The target is L-dopachrome isomerase from Lentisphaerota, and the sequence shown may be one domain of it. The site combines helical and loop residues, and the binder is an antibody Fv with a heavy chain (HC) and a light chain (LC).

Target sequence: MPLVKVETSVSCDAALKEKIIKALSRICAEETGKPERYVAVVFENDAMISFGGELCSGAWVEVRGIGGLDGKVNQKISHAVCTLLNKELGIATSNIYINFTNVAASDWGCNGTTFG

Starting Fv: VH: EVQLLESGGGLVQPGGSLRLSCAASGFTFIPFDMSWVRQAPGKGLEWVSSIFFHRGSTYYADSVKGRFTISRDNSKNTLYLQMNSLRAEDTAVYYCARGALFDGNSPDNGPVWGQGTTVTVSS VL: QAVLTQPASLSASPGASASLTCTLRSGINVGKNNIYWYQQKPGSPPQYLLRYHTDSNKQQGSGVPSRFSGSKDASANAGILLISGLQSEDEADYYCMIDHNNRDVFGGGTKLTVL

The predicted pose of the binder on its target:
């Protein structure tokens, strides 16, 4: 059950958000090898972001999954996500930070139960 | 142990109806996608329909769309296939199948199949 | 135009290896798909053997011997099931499957004969 959550400082209209959400969902499914129907994406714009103590045009990204996030997969996701956000939002890739977290099945809840 | 047990097969005339059931046990039913797959005598495997955990979305093979309805009852751990307007080419063994759950921490969450139930459509 | 193509039959000697191919239609990239493999003996339901995506993302079915393994040939756009140390009980039909557009798509199957 992968999750991609993006917080960006850039203002986005609904059409742009939908385009990016769909692209993030496909990137996550293709690189993790998990069916896209399991991928959740959350996108939030207009965040105030600082890196290194300076406010910037940037993005913070969290990628979580019940396994399947190893060093090679994570590098491919980081490259694809950074490329997408640079192209669509104009954010320098040096201002895009991504955290990857493998989650135990028992720590992932859905529909009133857990996966573990 | 994980088990899937199909029932409801039988002999039916063309144009008739049948309802197949699949009782699931030995696993938490809700997070799994479920499918029906059939095999005509002497033929290969043909996917029939799936019902997904996420949003309860349903998908059908073109050969059965509009005639078959997949459903699930999570409170009874049961998958169903309502088959209407049956045709001779629907004659097959029908298997209930549990999809894989992609979980790096749980071994043996791969696909599981039942033993099948036979549907014969004949005059 | 079939989504998955398997040779109809393959023969190999006991103790040898068999390499079963599952070729994806042009436009469907084997590198982006999980390849599922099933074994079916006469009169029995299919049995899940394994799933292969990458060497770090694969799964062996419960009780399936390690002599069964999956891989991919990117240049041929094909999934591969390798069976080493062939035994007489490996004589069966073998099906590959992918999840394509929320549909489970099966190959036509390969009948493996062990002679």
């Amino acid at each position: 059950m992968p999750l991609v959550k993006v917080e960006t400082s850039v203002s986005c209209d609904a059409a742009l958000k939908e385009k990016i959400i769909k692209a993030l969902s496909r990137i996550c499914a293709e690189e993790t090898g998990k069916p896209e129907r399991y991928v959740a994406v959350v996108f939030e714009n207009d965040a105030m972001i600082s890196f290194g103590g300076e406010l910037c045009s940037g993005a913070w990204v969290e990628v979580r999954g019940i396994g399947g996030l190893d060093g090679k997969v994570n590098q491919k996701i980081s490259h694809a996500v950074c490329t997408l956000l640079n192209k669509e939002l104009g954010i320098a890739t040096s201002n895009i930070y991504i955290n990857f977290t493998n989650v135990a099945a028992s720590d992932w809840g859905c529909n009133g139960t857990t996966f573990g | 142990e994980v088990q899937l047990l199909e029932s409801g097969g039988g002999l039916v005339q063309p144009g008739g109806s049948l309802r197949l059931s699949c009782a699931a046990s030995g696993f938490t039913f809700i997070p799994f996608d479920m499918s029906w797959v059939r095999q005509a005598p002497g033929k290969g495997l043909e996917w029939v329909s799936s019902i997904f955990f996420h949003r309860g979305s349903t998908y059908y093979a073109d050969s059965v769309k509009g005639r078959f309805t997949i459903s699930r009852d999570n409170s009874k751990n049961t998958l169903y296939l309502q088959m209407n307007s049956l045709r001779a080419e629907d004659t097959a063994v029908y298997y209930c199948a549990r999809g894989a759950l992609f979980d790096g921490n749980s071994p043996d969450n791969g696909p599981v199949w039942g033993q099948g139930t036979t549907v014969t459509v004949s005059s | 135009q079939a989504v998955l193509t398997q040779p109809a039959s393959l023969s190999a000697s006991p103790g040898a290896s068999a390499s079963l191919t599952c070729t994806l239609r042009s436009g469907i990239n084997v590198g982006k798909n999980n390849i599922y493999w099933y074994q079916q003996k006469p009169g029995s339901p299919p049995q899940y053997l394994l799933r292969y995506h990458t060497d770090s993302n694969k799964q062996q079915g419960s009780g399936v011997p390690s002599r069964f393994s999956g891989s991919k040939d990117a240049s041929a756009n094909a999934g591969i099931l390798l069976i080493s140390g062939l035994q007489s009980e490996d004589e069966a039909d073998y099906y590959c499957m992918i999840d394509h557009n929320n549909r489970d798509v099966f190959g036509g199957g390969t009948k493996l004969t062990v002679l």

Numbering runs sequentially along each chain, and residues without an HC or LC label belong to the target. The site includes E30, T32, R37 and Y38 in helices, and M1, G33 to P35, I66, D70, A105, C110, N111 and T113 to F115 in loops. All structures and binding outcomes here are computed, not measured. Each variant is compared with the parent, meaning the best design so far.

Q: LC D99, in CDR-L3, forms a salt bridge with R37. What verdict would you give LC D99R?

A: Strongly unfavourable; predicted binding goes far down, and the parent stays. The variant cannot be placed reliably on the target. The substitution probably turns an attraction into repulsion between two arginines.

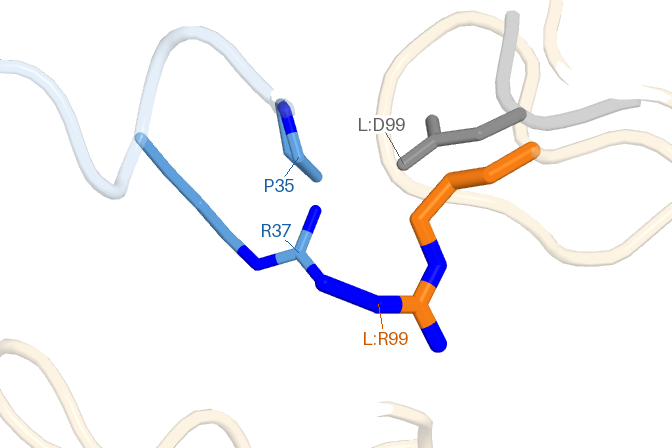
LC D99R is shown near P35 and R37, with the old side chain gray, the new one orange and target residues blue. Dashes in these pictures mark polar contacts in a single prediction; some don't hold up in repeat predictions, and the text doesn't count them.

Q: HC G104, in CDR-H3, only grazes I66 and G67. If HC G104Q were adopted, would it be worth keeping?

A: Not especially; predicted binding barely changes, so glycine stays. Glutamine brushes I66 and G68, apparently finding no partner for its amide.

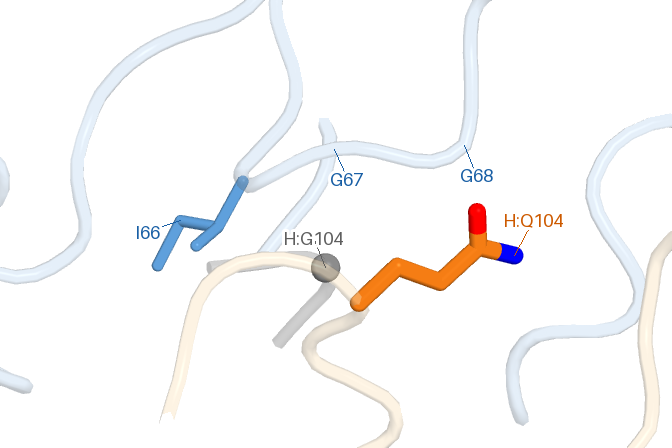
HC G104Q is shown with I66, G67 and G68.

Q: HC F52, in CDR-H2, lies against R37. What's the likely effect of HC F52D?

A: Likely a loss in predicted binding, so it is dropped. No dependable model of the complex emerges. An acid might seem a natural partner for arginine, but aspartate is probably too short to replace the broad face of the ring.

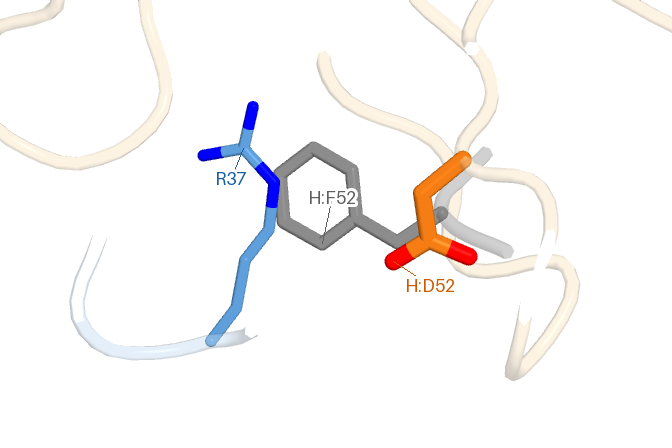
HC F52D is shown beside R37.

Q: LC N102, in CDR-L3, hydrogen-bonds to R37. What verdict would you give LC N102T?

A: Unfavourable; computed binding goes down, and asparagine stays. The variant's position on the target is uncertain. Threonine is also polar, but its shorter, branched side chain may not reach R37.

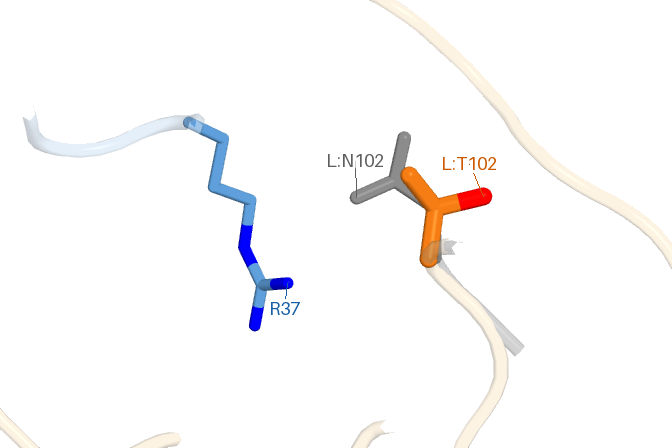
LC N102T is shown beside R37.

Q: HC P31, in CDR-H1, rests on F115. Would HC P31L be worth keeping?

A: Yes, predicted binding improves, and this variant becomes the parent. Leucine keeps the F115 contact and also reaches C110 and T113. Its longer nonpolar side chain seems to cover this loop more fully.

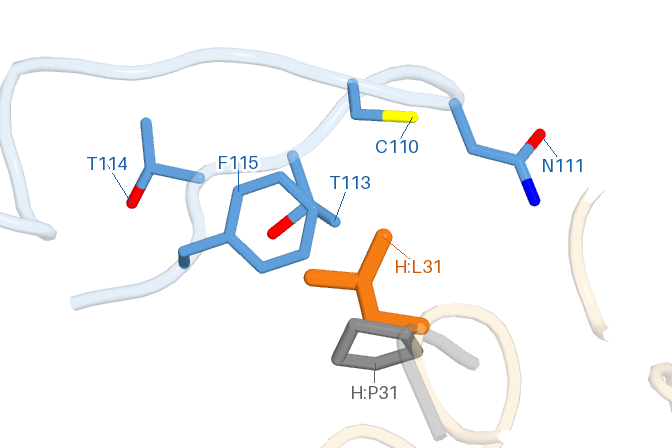
HC P31L is shown with C110, N111, T113, T114 and F115.

Q: HC L31 sits against C110, T113 and F115. Nearby, HC D33 forms a salt bridge with R37 and both hydrogen-bonds to and leans on Y38. What's the likely effect of HC L31D + HC D33R?

A: Likely a large loss in predicted binding, so neither is kept. The modelling settles on no trustworthy arrangement. Burying an acid beside F115 and pointing a positive charge at R37 could each be costly, but this variant cannot separate the two.

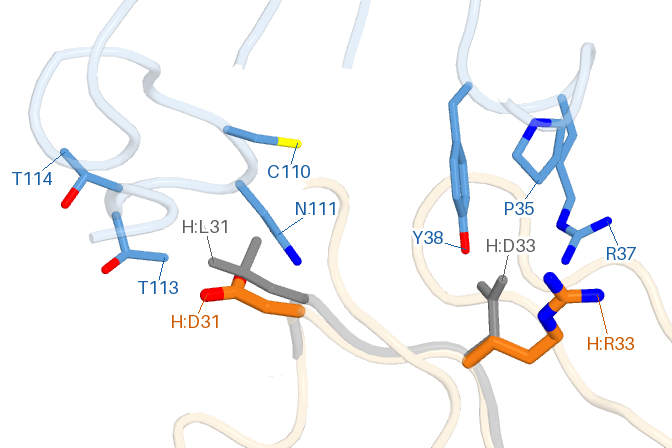
HC L31D + HC D33R is laid onto the parent's pose, near R37, Y38, C110 and T113.

Q: HC D103, in CDR-H3, makes only glancing contact with I66 and G67 in the parent. What verdict would you give HC D103A?

A: Neutral; predicted binding is flat, and the parent stands. Alanine meets I66 and F115, while backbone hydrogen bonds form between HC F102 and M1 and between HC G104 and I66. These added contacts do not explain the unchanged result.

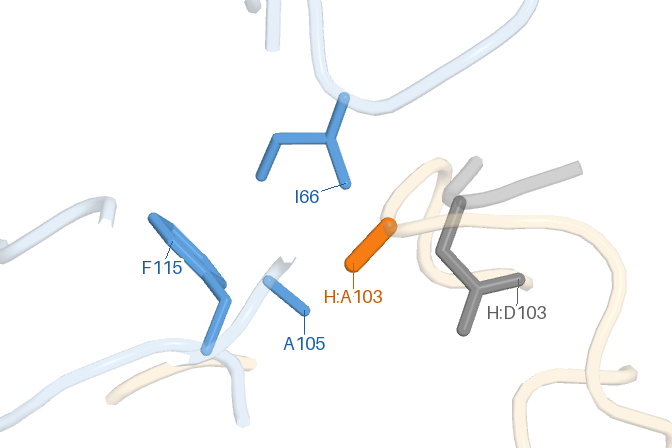
HC D103A is shown with I66, A105 and F115.

Q: HC I30, in CDR-H1, lies against N111 and T113. If HC I30R were adopted, would it be worth keeping?

A: No, binding is predicted to decline. Arginine retains T113 but loses N111, although LC N34 now rests against G33. The compact, branched isoleucine probably fits this loop better than a long, charged side chain does.

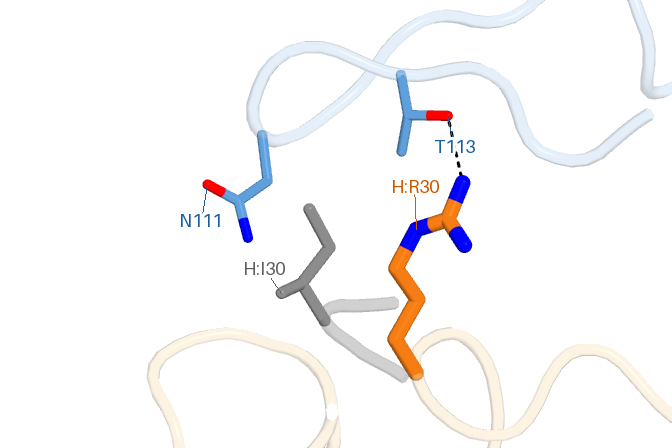
HC I30R is shown with N111 and T113.

Q: HC L31 covers C110, T113 and F115. What's the likely effect of HC L31G?

A: Likely a steep loss in computed binding, so leucine stays. The variant has no reliable placement from which to read contacts. Glycine removes the side chain and may loosen the loop. Leucine ranks above both proline and glycine, which suggests that nonpolar bulk matters here.

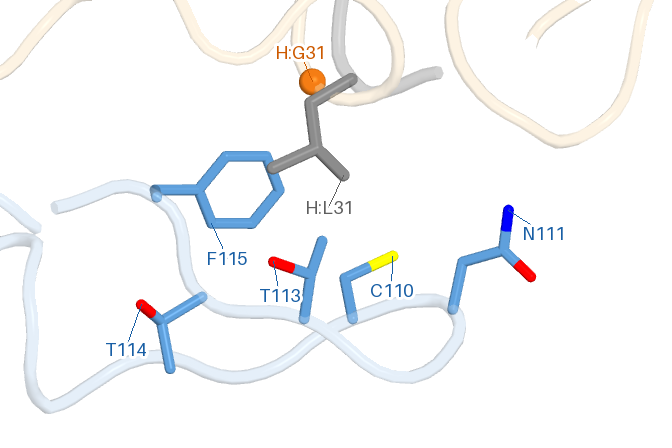
HC L31G is shown with C110, N111, T113, T114 and F115.

Q: LC H53, in CDR-L2, sits against G33. What verdict would you give LC H53Y?

A: Strongly favourable; predicted binding goes far up, and the substitution joins HC P31L in the parent. Tyrosine still covers G33 and adds a hydrogen bond to the E30 backbone, while LC S56 loses its hydrogen bond to D70. The hydroxyl presumably reaches a partner too distant for histidine, outweighing that loss.

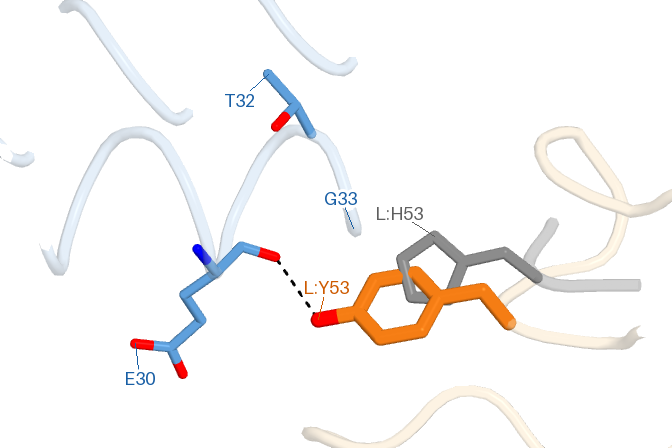
LC H53Y is shown with E30, T32 and G33.

Q: HC L101, in CDR-H3, leans on F115. Would HC L101F be worth keeping?

A: Not especially; modelled binding barely changes, and leucine stays. Phenylalanine touches M1 and I66 as well as F115, but the hydrogen bond from the HC A100 backbone to Y38 disappears. The gain and the loss may cancel.

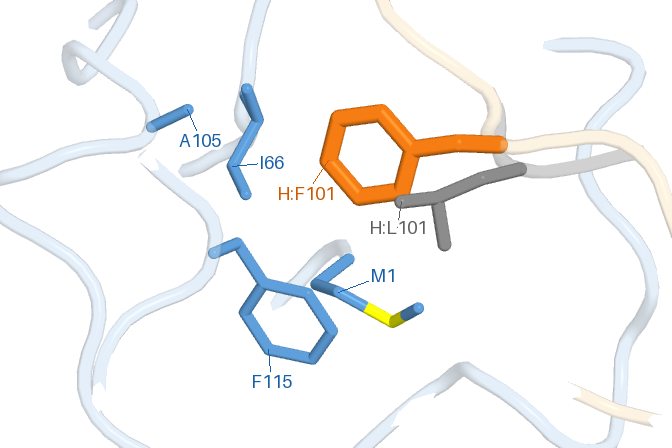
HC L101F is shown with M1, I66, A105 and F115.

Q: HC L101 contacts F115, while HC D103 just skims I66. What's the likely effect of HC L101H + HC D103E?

A: Likely no real change in predicted binding, so neither is carried forward. Histidine keeps the F115 contact. Glutamate lies against M1 and I66, hydrogen-bonds to the M1 backbone and forms a salt bridge with K34. The cost of stripping water from these polar side chains may offset the new bonds.

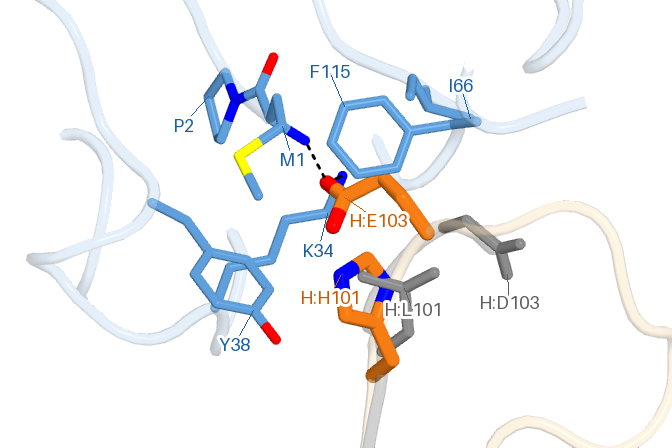
HC L101H + HC D103E is shown with M1, K34, I66 and F115.

Q: HC F52 rests against R37, and LC N57, in CDR-L2, hydrogen-bonds to the T32 backbone. What verdict would you give HC F52W + LC N57D?

A: Strongly unfavourable; predicted binding falls sharply, and the parent stays. Tryptophan still meets R37, but aspartate loses the hydrogen bond and only brushes T32 and G68. Elsewhere, LC K32 gains a salt bridge with E31, LC Y53 reaches T32, and HC I30 leaves T113. Aspartate lacks asparagine's hydrogen-bond donor, and the larger ring may shift the interface, so either substitution could be responsible.

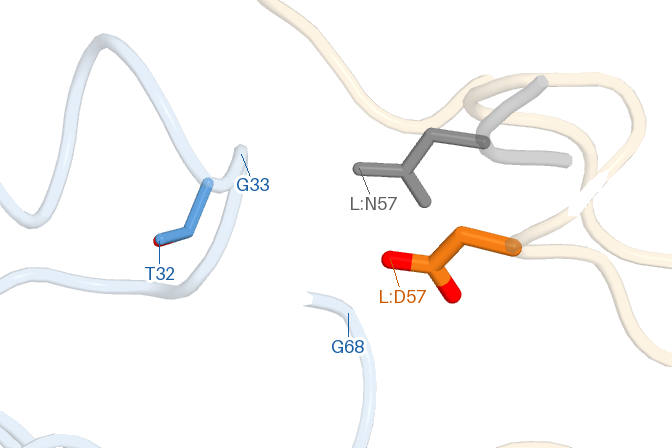
LC N57D is shown with T32, G33 and G68.

Q: HC H54, in CDR-H2, scarcely reaches R37, and HC D103 only grazes I66. Would HC H54I + HC D103F be worth keeping?

A: Yes, predicted binding improves, and both enter the parent. Isoleucine settles against Y38, and phenylalanine against I66, A105 and F115. HC I30 gains a backbone hydrogen bond to N111, while HC A100 loses its bond to Y38 and HC L101 leaves F115. Burying more nonpolar surface is a plausible reason, though neither substitution can be credited alone.

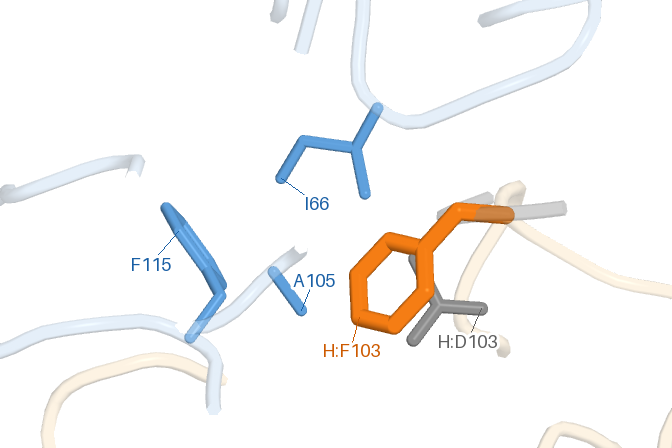
HC D103F is shown with I66, A105 and F115.

Q: HC D33 pairs with the charge of R37, and it hydrogen-bonds to and rests against Y38. What's the likely effect of HC D33S?

A: Likely a large loss in predicted binding, so aspartate stays. Serine loses R37 and makes only faint contact with Y38. The HC A100 bond to Y38 and the HC L101 contact with F115 return, but do not compensate. A small neutral hydroxyl apparently cannot replace the carboxylate's charge and reach.

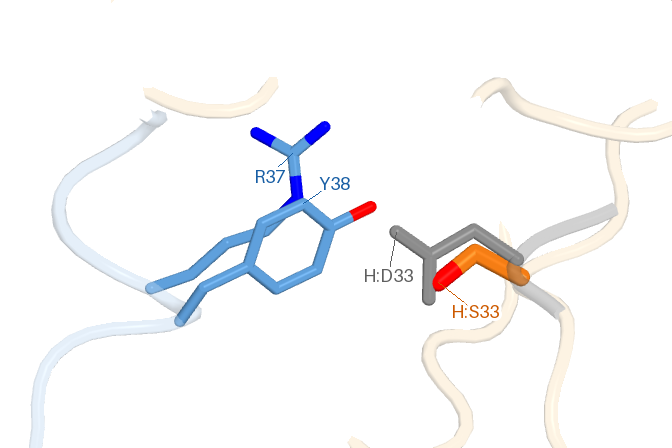
HC D33S is shown with R37 and Y38.

The best design overall carries HC P31L + HC H54I + HC D103F + LC H53Y. It is predicted to bind far better than the starting Fv, and its interface is modelled with confidence.

Final Fv: VH: EVQLLESGGGLVQPGGSLRLSCAASGFTFILFDMSWVRQAPGKGLEWVSSIFFIRGSTYYADSVKGRFTISRDNSKNTLYLQMNSLRAEDTAVYYCARGALFFGNSPDNGPVWGQGTTVTVSS VL: QAVLTQPASLSASPGASASLTCTLRSGINVGKNNIYWYQQKPGSPPQYLLRYYTDSNKQQGSGVPSRFSGSKDASANAGILLISGLQSEDEADYYCMIDHNNRDVFGGGTKLTVL

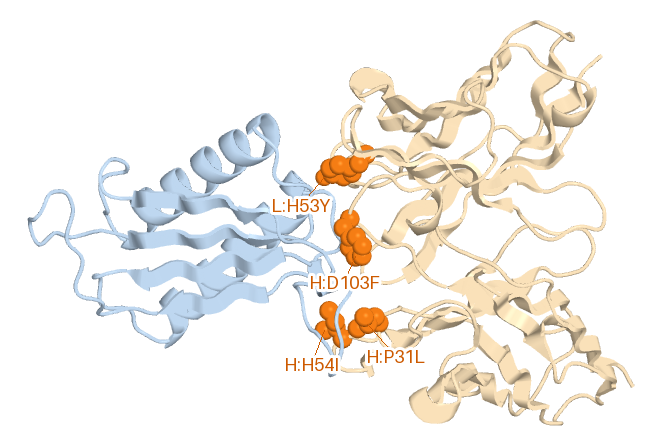
The whole final complex is shown with the target pale blue, the binder pale orange and the side chains that differ from the start as orange spheres.

The predictions favour a binder that surrounds R37 with acids at HC 33 and LC 99, an asparagine at LC 102 and a phenylalanine at HC 52. Along the loop from C110 to F115, they favour nonpolar bulk, with isoleucine at HC 30 and leucine at HC 31. Isoleucine at HC 54 and phenylalanine at HC 103 are favoured as a pair, covering Y38 and the patch around I66. Near E30 to G33, tyrosine at LC 53 supplies both a ring for packing and a hydrogen bond to the target backbone. LC N57 also bonds to that backbone and is probably best retained. HC F53, HC F102, LC K32 and LC N34 complete the modelled interface, though no variant tests them.

The predictions disfavour reversing or removing the acids facing R37, shortening its other partners, and placing charge or glycine against the C110 to F115 loop. Extra contacts alone are not enough, since several CDR-H3 variants add them with no expected gain in binding.